The target was a bacterial MEKHLA domain-containing protein.

Target sequence: MLYRERHRSRTDSTISVEMLPMIPLYRDPAFYQLLADSYARLLGRPLVQQAMPVTEATEWLYEHAPFAVLAHNTDPDPLFIYGNKAAQRRFGYSWDEITRLPSRLSAEAPNREERQQFLARVQRLGYEAGYKGVRITKSGQRFMIEEATLWQLLDTDGKLHGQAVVVPRTRDL

Starting minibinder sequence: SEEAMVAEIMRRLRSKTLKSKYLEARQRKTRAGGDLSKISLEDVLTILAHRVLMYAAGASPARKAEIARRALRVALRRRR

Predicted structure:
């Protein structure tokens, strides 16, 4: 049994100084804040319901949230930059695989009219709730995401960093 | 030099645009698979500045500079 001093340090001691250049995005509180703050600003409600310190929320969203969260960047052919454990399990990718994956390869293309209407709503509002769509696993299996919310990752200066999706429900096809 | 780079990290710590620049640099690092040798030195310095700011918030300026120096040495080794 490991005994620890009961005093808290002023900084989280789970990360050593020598780890600072190597911290992955899924352990990065600044990226968590981008996800959570942009969601709350656009949707008017929190992404993570339970109040907790930012470092705990960063871990909880990645490791323990029962819903999938993915984010991609703003490249012309966007790449995923984040996928929590729930997303990794559902899509059949590891972290290293999913963060090298173009987002278009995880989805069936919607018809042109549906895509254009969707993009117009997201551009106007910054988000889309109640979204449904067909997704594709690493092995090529199709499934439906349901009641998903997509939102633009806007920072406090209004700069766009990408788009994220939260997926509370999926259904095999 | 190492001391010039530490001084630059310490300057960036005080920048009002640090968080936004950090988020951009982090996307590039993630695109590179976390490989520090595939991102610019400028991005490494920005990443380290933000991380010193976040993980050593209560430390004195001298302590922050020491933390920056230690983290920088790790980053430079990984870039080789």
């Amino acid at each position: 049994m490991l005994y620890r001093e009961r005093h808290r340090s002023r900084t989280d001691s789970t990360i050593s100084v020598e780890m600072l250049p190597m911290i992955p995005l899924y352990r990065d509180p600044a990226f968590y804040q981008l996800l959570a703050d942009s969601y709350a600003r656009l949707l008017g409600r929190p992404l993570v319901q339970q109040a907790m310190p930012v470092t705990e929320a960063t871990e909880w969203l990645y490791e323990h949230a029962p819903f999938a969260v993915l984010a991609h960047n703003t490249d012309p052919d966007p790449l995923f930059i984040y996928g929590n454990k729930a997303a990794q399990r559902r899509f059949g990718y590891s972290w290293d695989e999913i963060t090298r994956l173009p987002s278009r390869l995880s989805a069936e293309a919607p018809n042109r009219e549906e895509r254009q209407q969707f993009l117009a709503r997201v551009q106007r509002l910054g988000y889309e709730a109640g979204y449904k769509g067909v997704r594709i696993t690493k092995s090529g299996q199709r499934f439906m995401i349901e009641e998903a919310t997509l939102w633009q990752l806007l920072d406090t200066d209004g700069k766009l960093h990408g788009q994220a999706v939260v997926v509370p429900r999926t259904r095999d096809l | 030099s190492e001391e010039a780079m530490v001084a630059e990290i310490m300057r960036r710590l005080r920048s009002k645009t640090l968080k936004s620049k950090y988020l951009e640099a982090r996307q590039r690092k993630t695109r590179a698979g976390g490989d520090l040798s595939k991102i610019s030195l400028e991005d490494v310095l920005t990443i380290l500045a933000h991380r010193v700011l976040m993980y050593a918030a209560g430390a004195s300026p001298a302590r922050k500079a020491e933390i920056a120096r230690r983290a920088l040495r790790v980053a430079l080794r990984r870039r080789r």

All structures and mutation effects described here were computed, and none was measured in an experiment.

## Variant 1: Lys29 to tyrosine

The first variant had tyrosine in place of Lys29, a residue in binder helix 2 that only grazed the target's Pro21, Met22 and Ile23. The modelled interface improved, and the mutation was kept. The ring packed against target Leu25, probably a better match for that hydrophobic side chain than a flexible lysine. Nearby, binder Arg26 moved its hydrogen bond from the backbone of target Ile23 to that of Leu25.

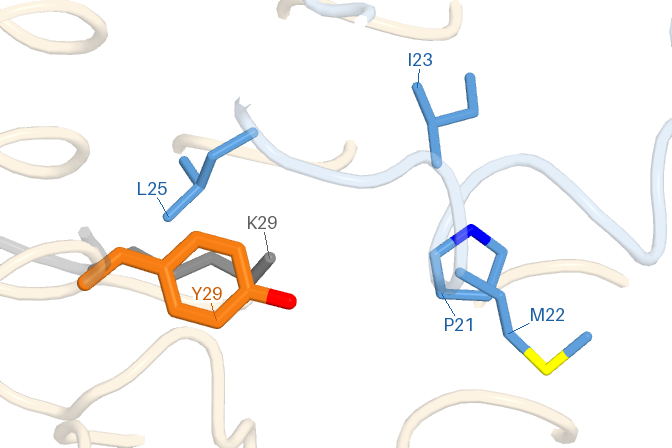
Tyrosine (orange) in place of binder Lys29 (gray), with target Pro21, Met22, Ile23 and Leu25 in blue. Here and below, any dashes link polar atoms that lie close in one sampled model; only those that persist from model to model count as bonds in the text.

## Variant 2: Arg26 to methionine

Methionine was put in place of Arg26 in binder helix 2. The arginine had formed a salt bridge with target Asp28, hydrogen-bonded to the target backbone at Leu25 and Ile81, and rested against Leu25 and Phe31. This variant came out far ahead in the prediction and became the best design so far. Methionine retained only the Leu25 contact, while binder Leu23 gained packing on target Phe31 and binder Gln27 on target Ile81. This largely hydrophobic patch may suit an uncharged side chain, since polar bonds do not always repay the cost of stripping water from an arginine.

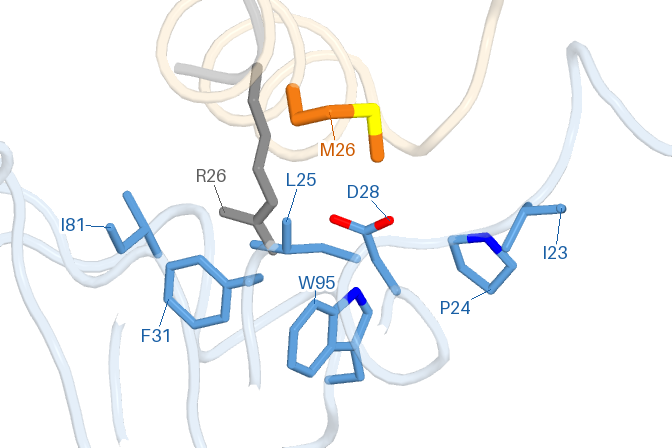
Methionine in place of binder Arg26, among target residues including Leu25, Asp28, Phe31 and Ile81.

## Variant 3: Ala75 to glycine

In binder helix 4, glycine went in place of Ala75, whose methyl group lay against target Pro21. The modelled interface deteriorated sharply. Glycine hardly reached the proline, so the likely cost was the loss of a small, close hydrophobic contact, perhaps compounded by glycine's tendency to loosen a helix.

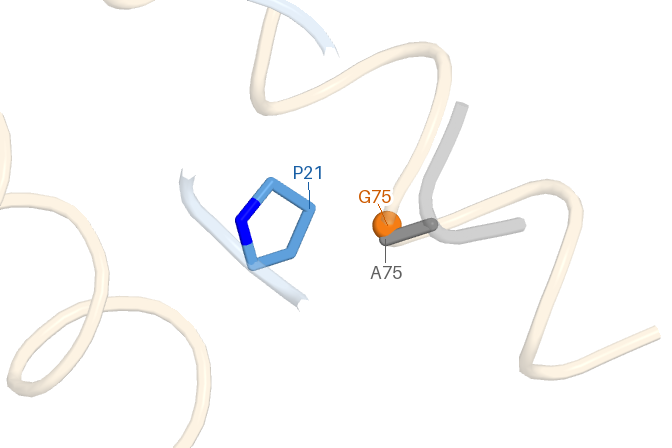
Glycine in place of binder Ala75, beside target Pro21.

## Variant 4: Thr30 to phenylalanine

This variant carried phenylalanine in place of Thr30, which contacted the target's Trp95 and Thr99 from binder helix 2. The mutation was predicted to be strongly deleterious. The ring kept those partners and added target Leu25 and Ile81, but binder Ser20 lost its hydrogen bond to target Asp155, and binder Gln27 and Arg31 lost their packing on target Ile81 and Leu79, respectively. The larger side chain seems to have made room for itself at its neighbours' expense.

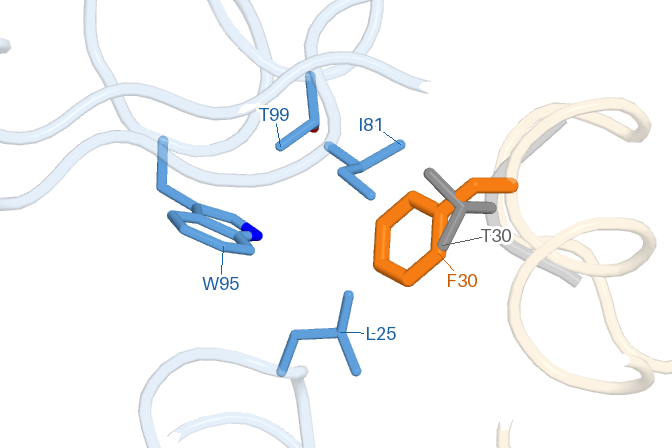
Phenylalanine in place of binder Thr30, with the earlier binder overlaid on the new pose, near target Leu25, Ile81, Trp95 and Thr99.

## Variant 5: Ala56 to glutamine

Glutamine was tried in place of Ala56, a residue of binder helix 3 with no consistent contact with the target. The prediction was essentially unchanged, and alanine stayed. Glutamine found no lasting partner either, which suggests that the position lay outside the binding surface.

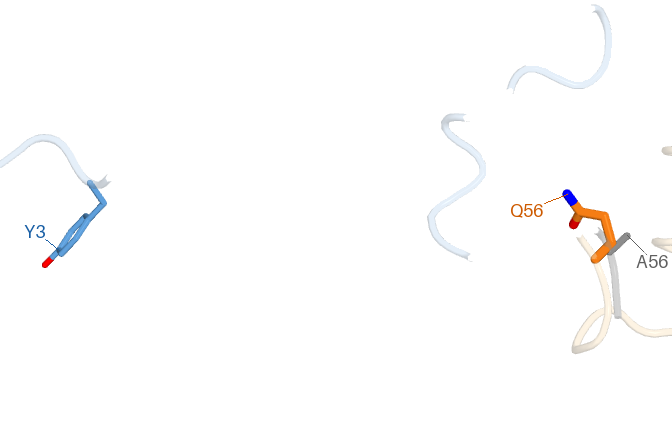
Glutamine in place of binder Ala56, shown with target Tyr3.

## Variant 6: Arg51 to phenylalanine

The next mutation put phenylalanine in place of Arg51 in binder helix 3. The arginine had lain along the target's Leu20 and Ile23 and hydrogen-bonded to the backbone of both. The variant fell far behind the best design so far in the prediction. The binder could not be placed reliably, so no new contacts could be assigned. A phenyl ring cannot donate hydrogen bonds to backbone carbonyls, and their loss may have removed an anchor.

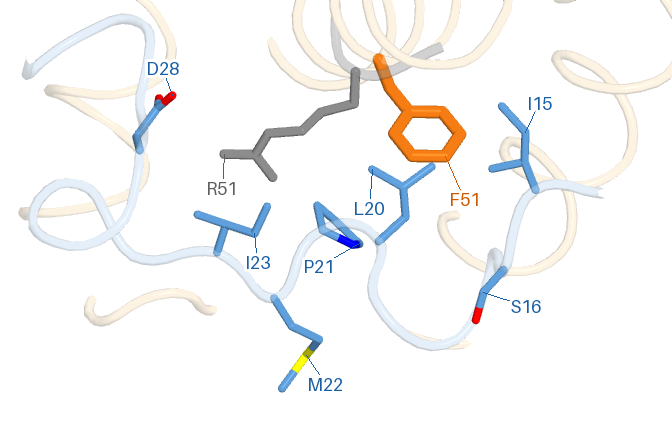
Phenylalanine in place of binder Arg51, with target residues including Leu20, Pro21, Ile23 and Asp28.

## Variant 7: Arg63 to glutamine

Binder helix 4 received glutamine in place of Arg63, which had formed a salt bridge with target Glu5. The mutation was predicted to be neutral and was not carried forward. Glutamine made no persistent target contact, so that ion pair, away from the main site, probably contributed little.

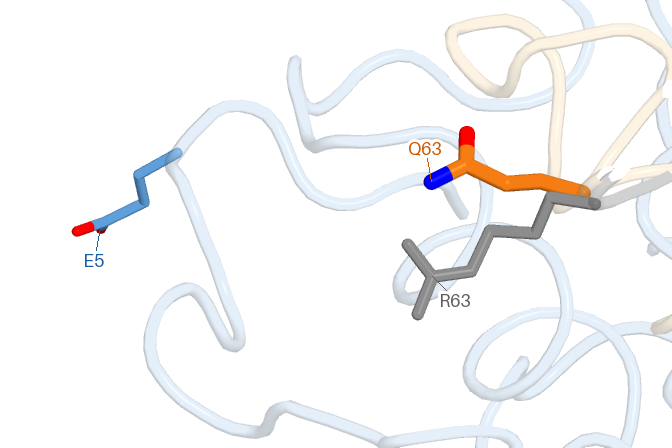
Glutamine in place of binder Arg63, shown with target Glu5.

## Variant 8: Ala71 to glutamine

Also in binder helix 4, glutamine went in place of Ala71, which sat against target Leu20. In the prediction, this variant came out far behind. Glutamine still touched Leu20, but binder Leu48 parted from target Pro21, and binder Tyr55 from target Ile15 and Ile23. A long polar side chain in a space suited to a methyl group may have wedged the surfaces apart.

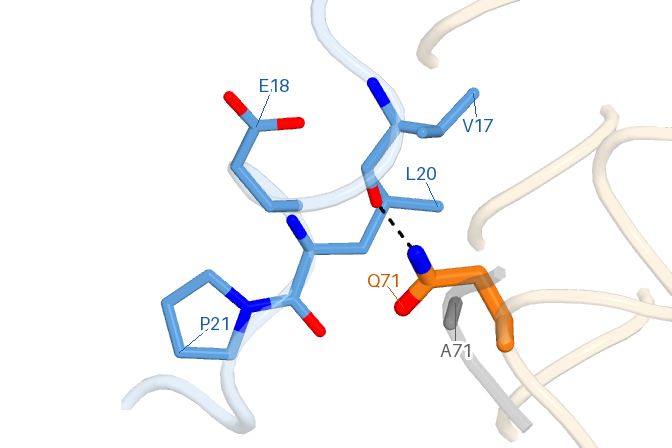
Glutamine in place of binder Ala71, near target Val17, Glu18, Leu20 and Pro21.

## Variant 9: Ala56 to isoleucine

Isoleucine was put in place of Ala56, the binder helix 3 residue without a regular target partner. The modelled interface deteriorated. Isoleucine did not engage the target either, while binder Met54 lost contact with target Pro29 and the backbone of binder Arg31 gained a hydrogen bond to target Arg100. These contacts did not clearly explain the result. Because glutamine was tolerated here, one possibility is that a beta-branched side chain fitted this part of the helix poorly.

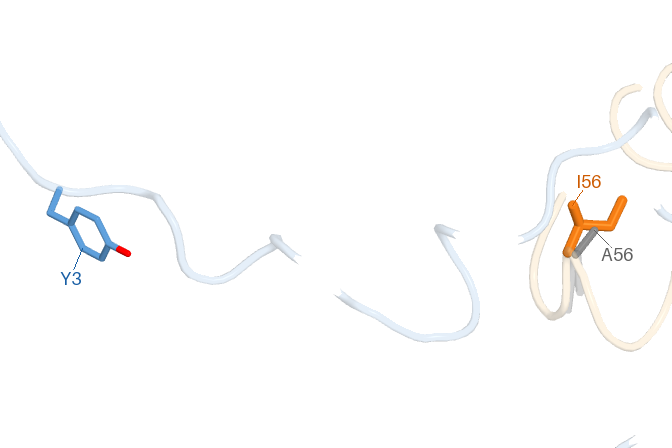
Isoleucine in place of binder Ala56, shown with target Tyr3.

## Variant 10: Leu48 to phenylalanine

This variant had phenylalanine in place of Leu48, which met target Pro21 from binder helix 3. The mutation was predicted to be deleterious. The ring settled on the target's Leu20 and Met22 instead, and hydrogen bonds were lost from binder Tyr29 and Arg51 to the target backbone at Pro21 and Leu20, respectively. Other binder residues gained contact with target Met22, but the extra packing apparently did not make up for the disturbed fit.

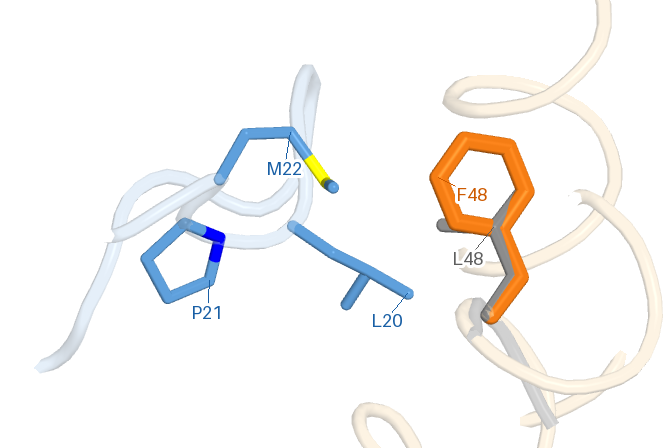
Phenylalanine in place of binder Leu48, beside target Leu20, Pro21 and Met22.

## Variant 11: Thr30 to tryptophan

Tryptophan was tried in place of Thr30, the binder helix 2 residue lying against target Trp95 and Thr99. The variant came out far behind in the prediction. No dependable arrangement of the complex emerged. Together with the phenylalanine result, this suggested that the position had too little room for an aromatic ring, despite its hydrophobic surroundings.

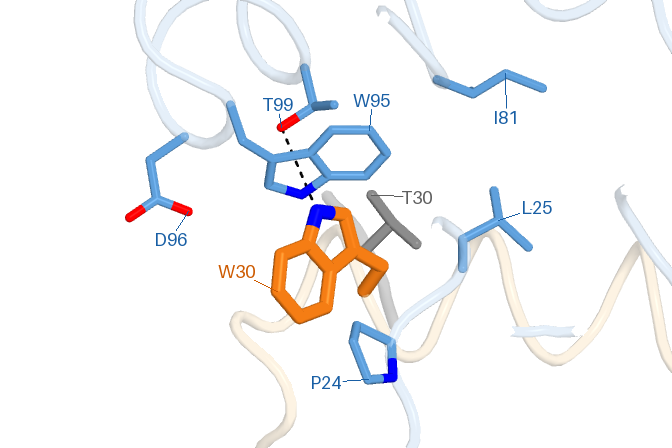
Tryptophan in place of binder Thr30, with target residues including Leu25, Ile81, Trp95 and Thr99.

## Variant 12: Ala71 to proline

Proline went in place of Ala71, where binder helix 4 met target Leu20. The predicted effect was severely deleterious. The binder's position on the target became too uncertain to read contacts from. Proline lacks the backbone NH needed for helical hydrogen bonding, so it probably distorted a stretch that had to lie close to the target.

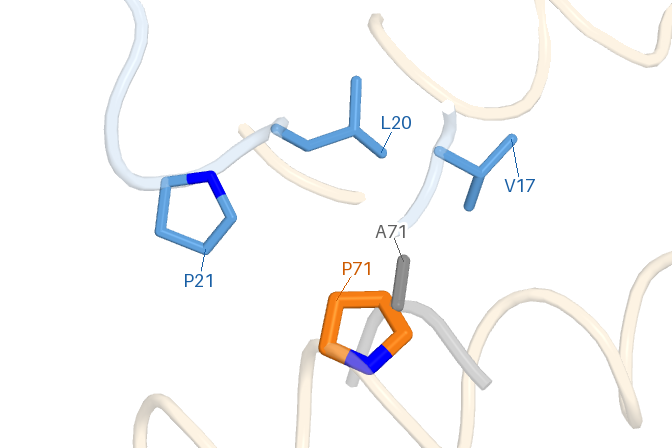
Proline in place of binder Ala71, near target Val17, Leu20 and Pro21.

## Variant 13: Gln27 to isoleucine

In binder helix 2, isoleucine was put in place of Gln27, which had touched target Ile81 and hydrogen-bonded to the backbone of target His161. The mutation was predicted to be beneficial and joined Tyr29 and Met26 in the best design so far. Isoleucine gave up the hydrogen bond and packed against both Ile81 and His161. Elsewhere, binder Leu36 reached target Pro21, while binder Tyr29 lost its bond to that residue's backbone. As at binder position 26, a nonpolar fit seemed to be worth more than a polar bond.

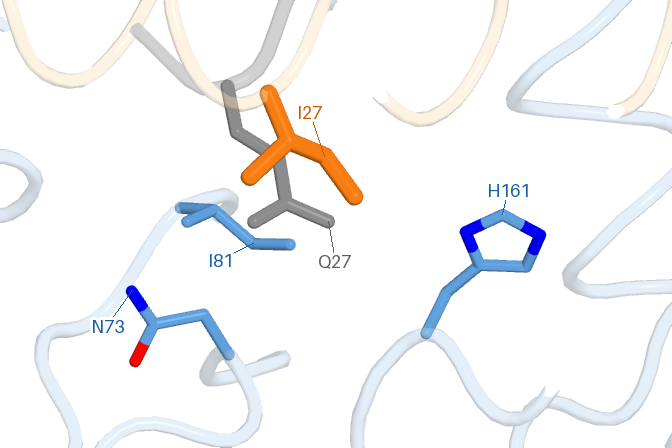
Isoleucine in place of binder Gln27, near target Asn73, Ile81 and His161.

## Variant 14: Tyr55 to aspartate

The next variant carried aspartate in place of Tyr55, whose ring extended from binder helix 3 to the target's Ile15, Leu20 and Ile23. It came out about level in the prediction, and tyrosine was retained. Aspartate touched only Leu20, and the binder shifted on the target, with binder Glu24 trading its salt bridge to target Lys159 for a hydrogen bond and packing with target His161. Either the ring contributed little or the rearrangement compensated for its loss.

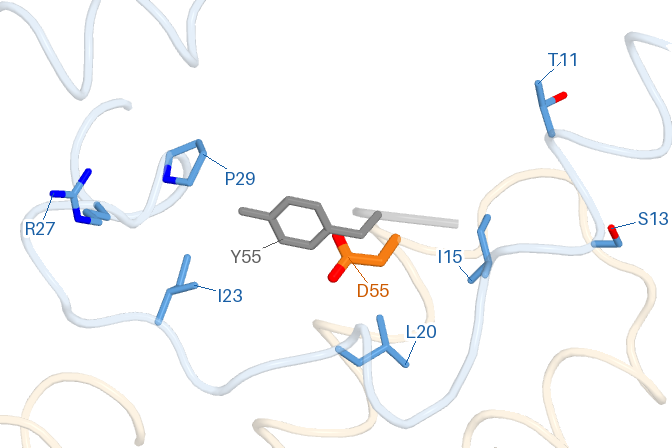
Aspartate in place of binder Tyr55, with target residues including Ile15, Leu20 and Ile23.

## Variant 15: Val74 to asparagine

Asparagine was tried in place of Val74, a binder helix 4 residue resting on target Glu18 and Pro21. The modelled interface neither improved nor deteriorated appreciably, so valine stayed. Asparagine remained against Glu18 and hydrogen-bonded to its backbone, which plausibly offset the lost proline contact.

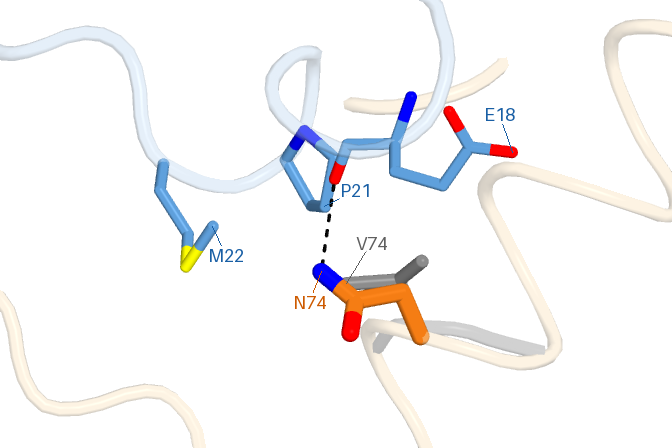
Asparagine in place of binder Val74, beside target Glu18, Pro21 and Met22.

## Variant 16: Met26 to arginine

Arginine in place of Met26 restored the starting residue in binder helix 2, now next to Ile27. The methionine had been lying against target Leu25. This variant came out behind in the prediction. Arginine kept that contact, regained the salt bridge with target Asp28 and bonded to the target backbone at Ile23 and Pro24. Binder Arg51 also paired with Asp28 but lost its own bond to Ile23. Competition between the arginines may have added to the cost of holding a charge against a hydrophobic patch.

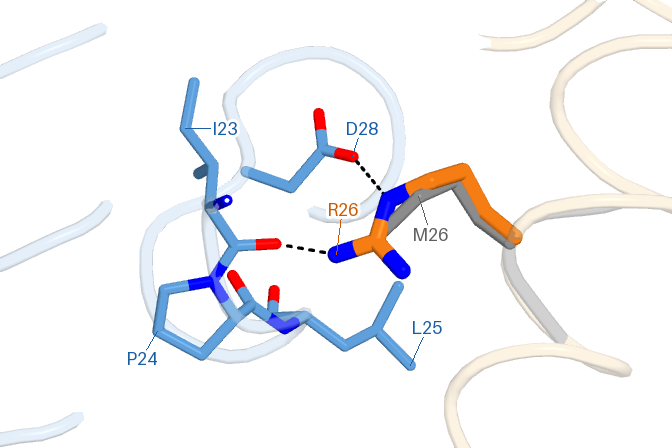
Arginine in place of binder Met26, near target Ile23, Pro24, Leu25 and Asp28.

## Variant 17: Thr46 to valine

Binder helix 3 received valine in place of Thr46, which had no sustained contact with the target. The modelled interface improved, and the mutation was kept. Valine also stayed clear of the target, while binder Tyr55 gained contact with target Ser16 and binder Met54 lost contact with target Pro29. The contacts did not account for the gain, though exchanging a hydroxyl for a methyl group may have helped the binder's own packing.

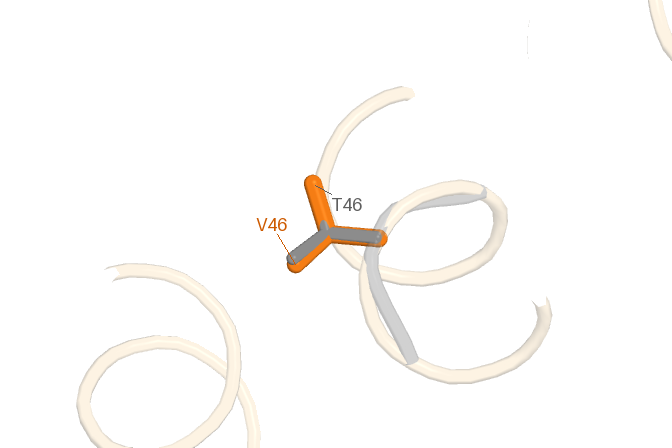
Valine in place of binder Thr46, with no target residue near enough to be shown.

## The resulting design

Variant 17 was the best design overall and came out far ahead of the starting design in the prediction, with a confidently modelled interface. It carried methionine in place of Arg26, isoleucine in place of Gln27, tyrosine in place of Lys29 and valine in place of Thr46.

Final minibinder sequence: SEEAMVAEIMRRLRSKTLKSKYLEAMIRYTRAGGDLSKISLEDVLVILAHRVLMYAAGASPARKAEIARRALRVALRRRR

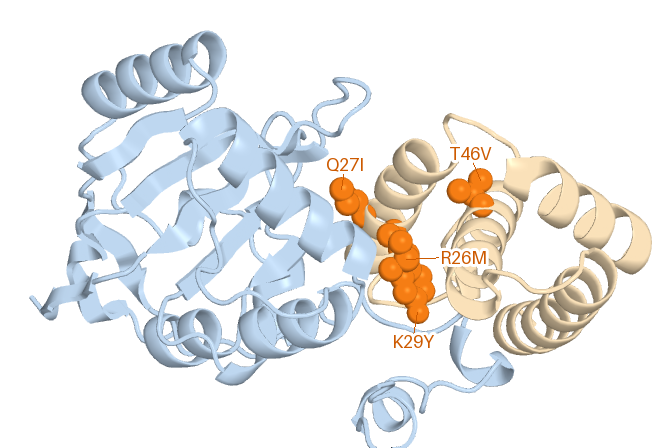
The whole final complex, with the target in pale blue, the binder in pale orange and the mutated side chains as orange spheres.

## What the predictions favored

On binder helix 2, the predictions favored medium-sized hydrophobic side chains: Met26 against target Leu25, and Ile27 against target Ile81 and His161. Binder Leu23 extended this patch to target Ala30, Phe31 and Leu34, and binder Lys19, Ser20, Tyr22 and Glu24 made polar contacts with target Gln33, Asp155, Asp28 and Lys159, respectively, although none of these positions was varied. Binder Tyr29 and Val46 were also preferred, perhaps indirectly, since neither held a steady target contact in the final model.

Binder helices 3 and 4 held the target stretch from Val17 to Ile23. Here the predictions favored a binder with arginine at position 51 to bond to the target backbone, leucine at 48, and small alanines at 71 and 75 against target Leu20 and Pro21. Binder positions 55, 63 and 74 each tolerated the polar replacement tried.

The predictions argued against aromatic rings at binder positions 30, 48 and 51, arginine at 26, glutamine or proline at 71, glycine at 75 and isoleucine at 56. Overall, they favored nonpolar side chains sized to the available space, with the helices and binder Arg51's hold on the target backbone left intact.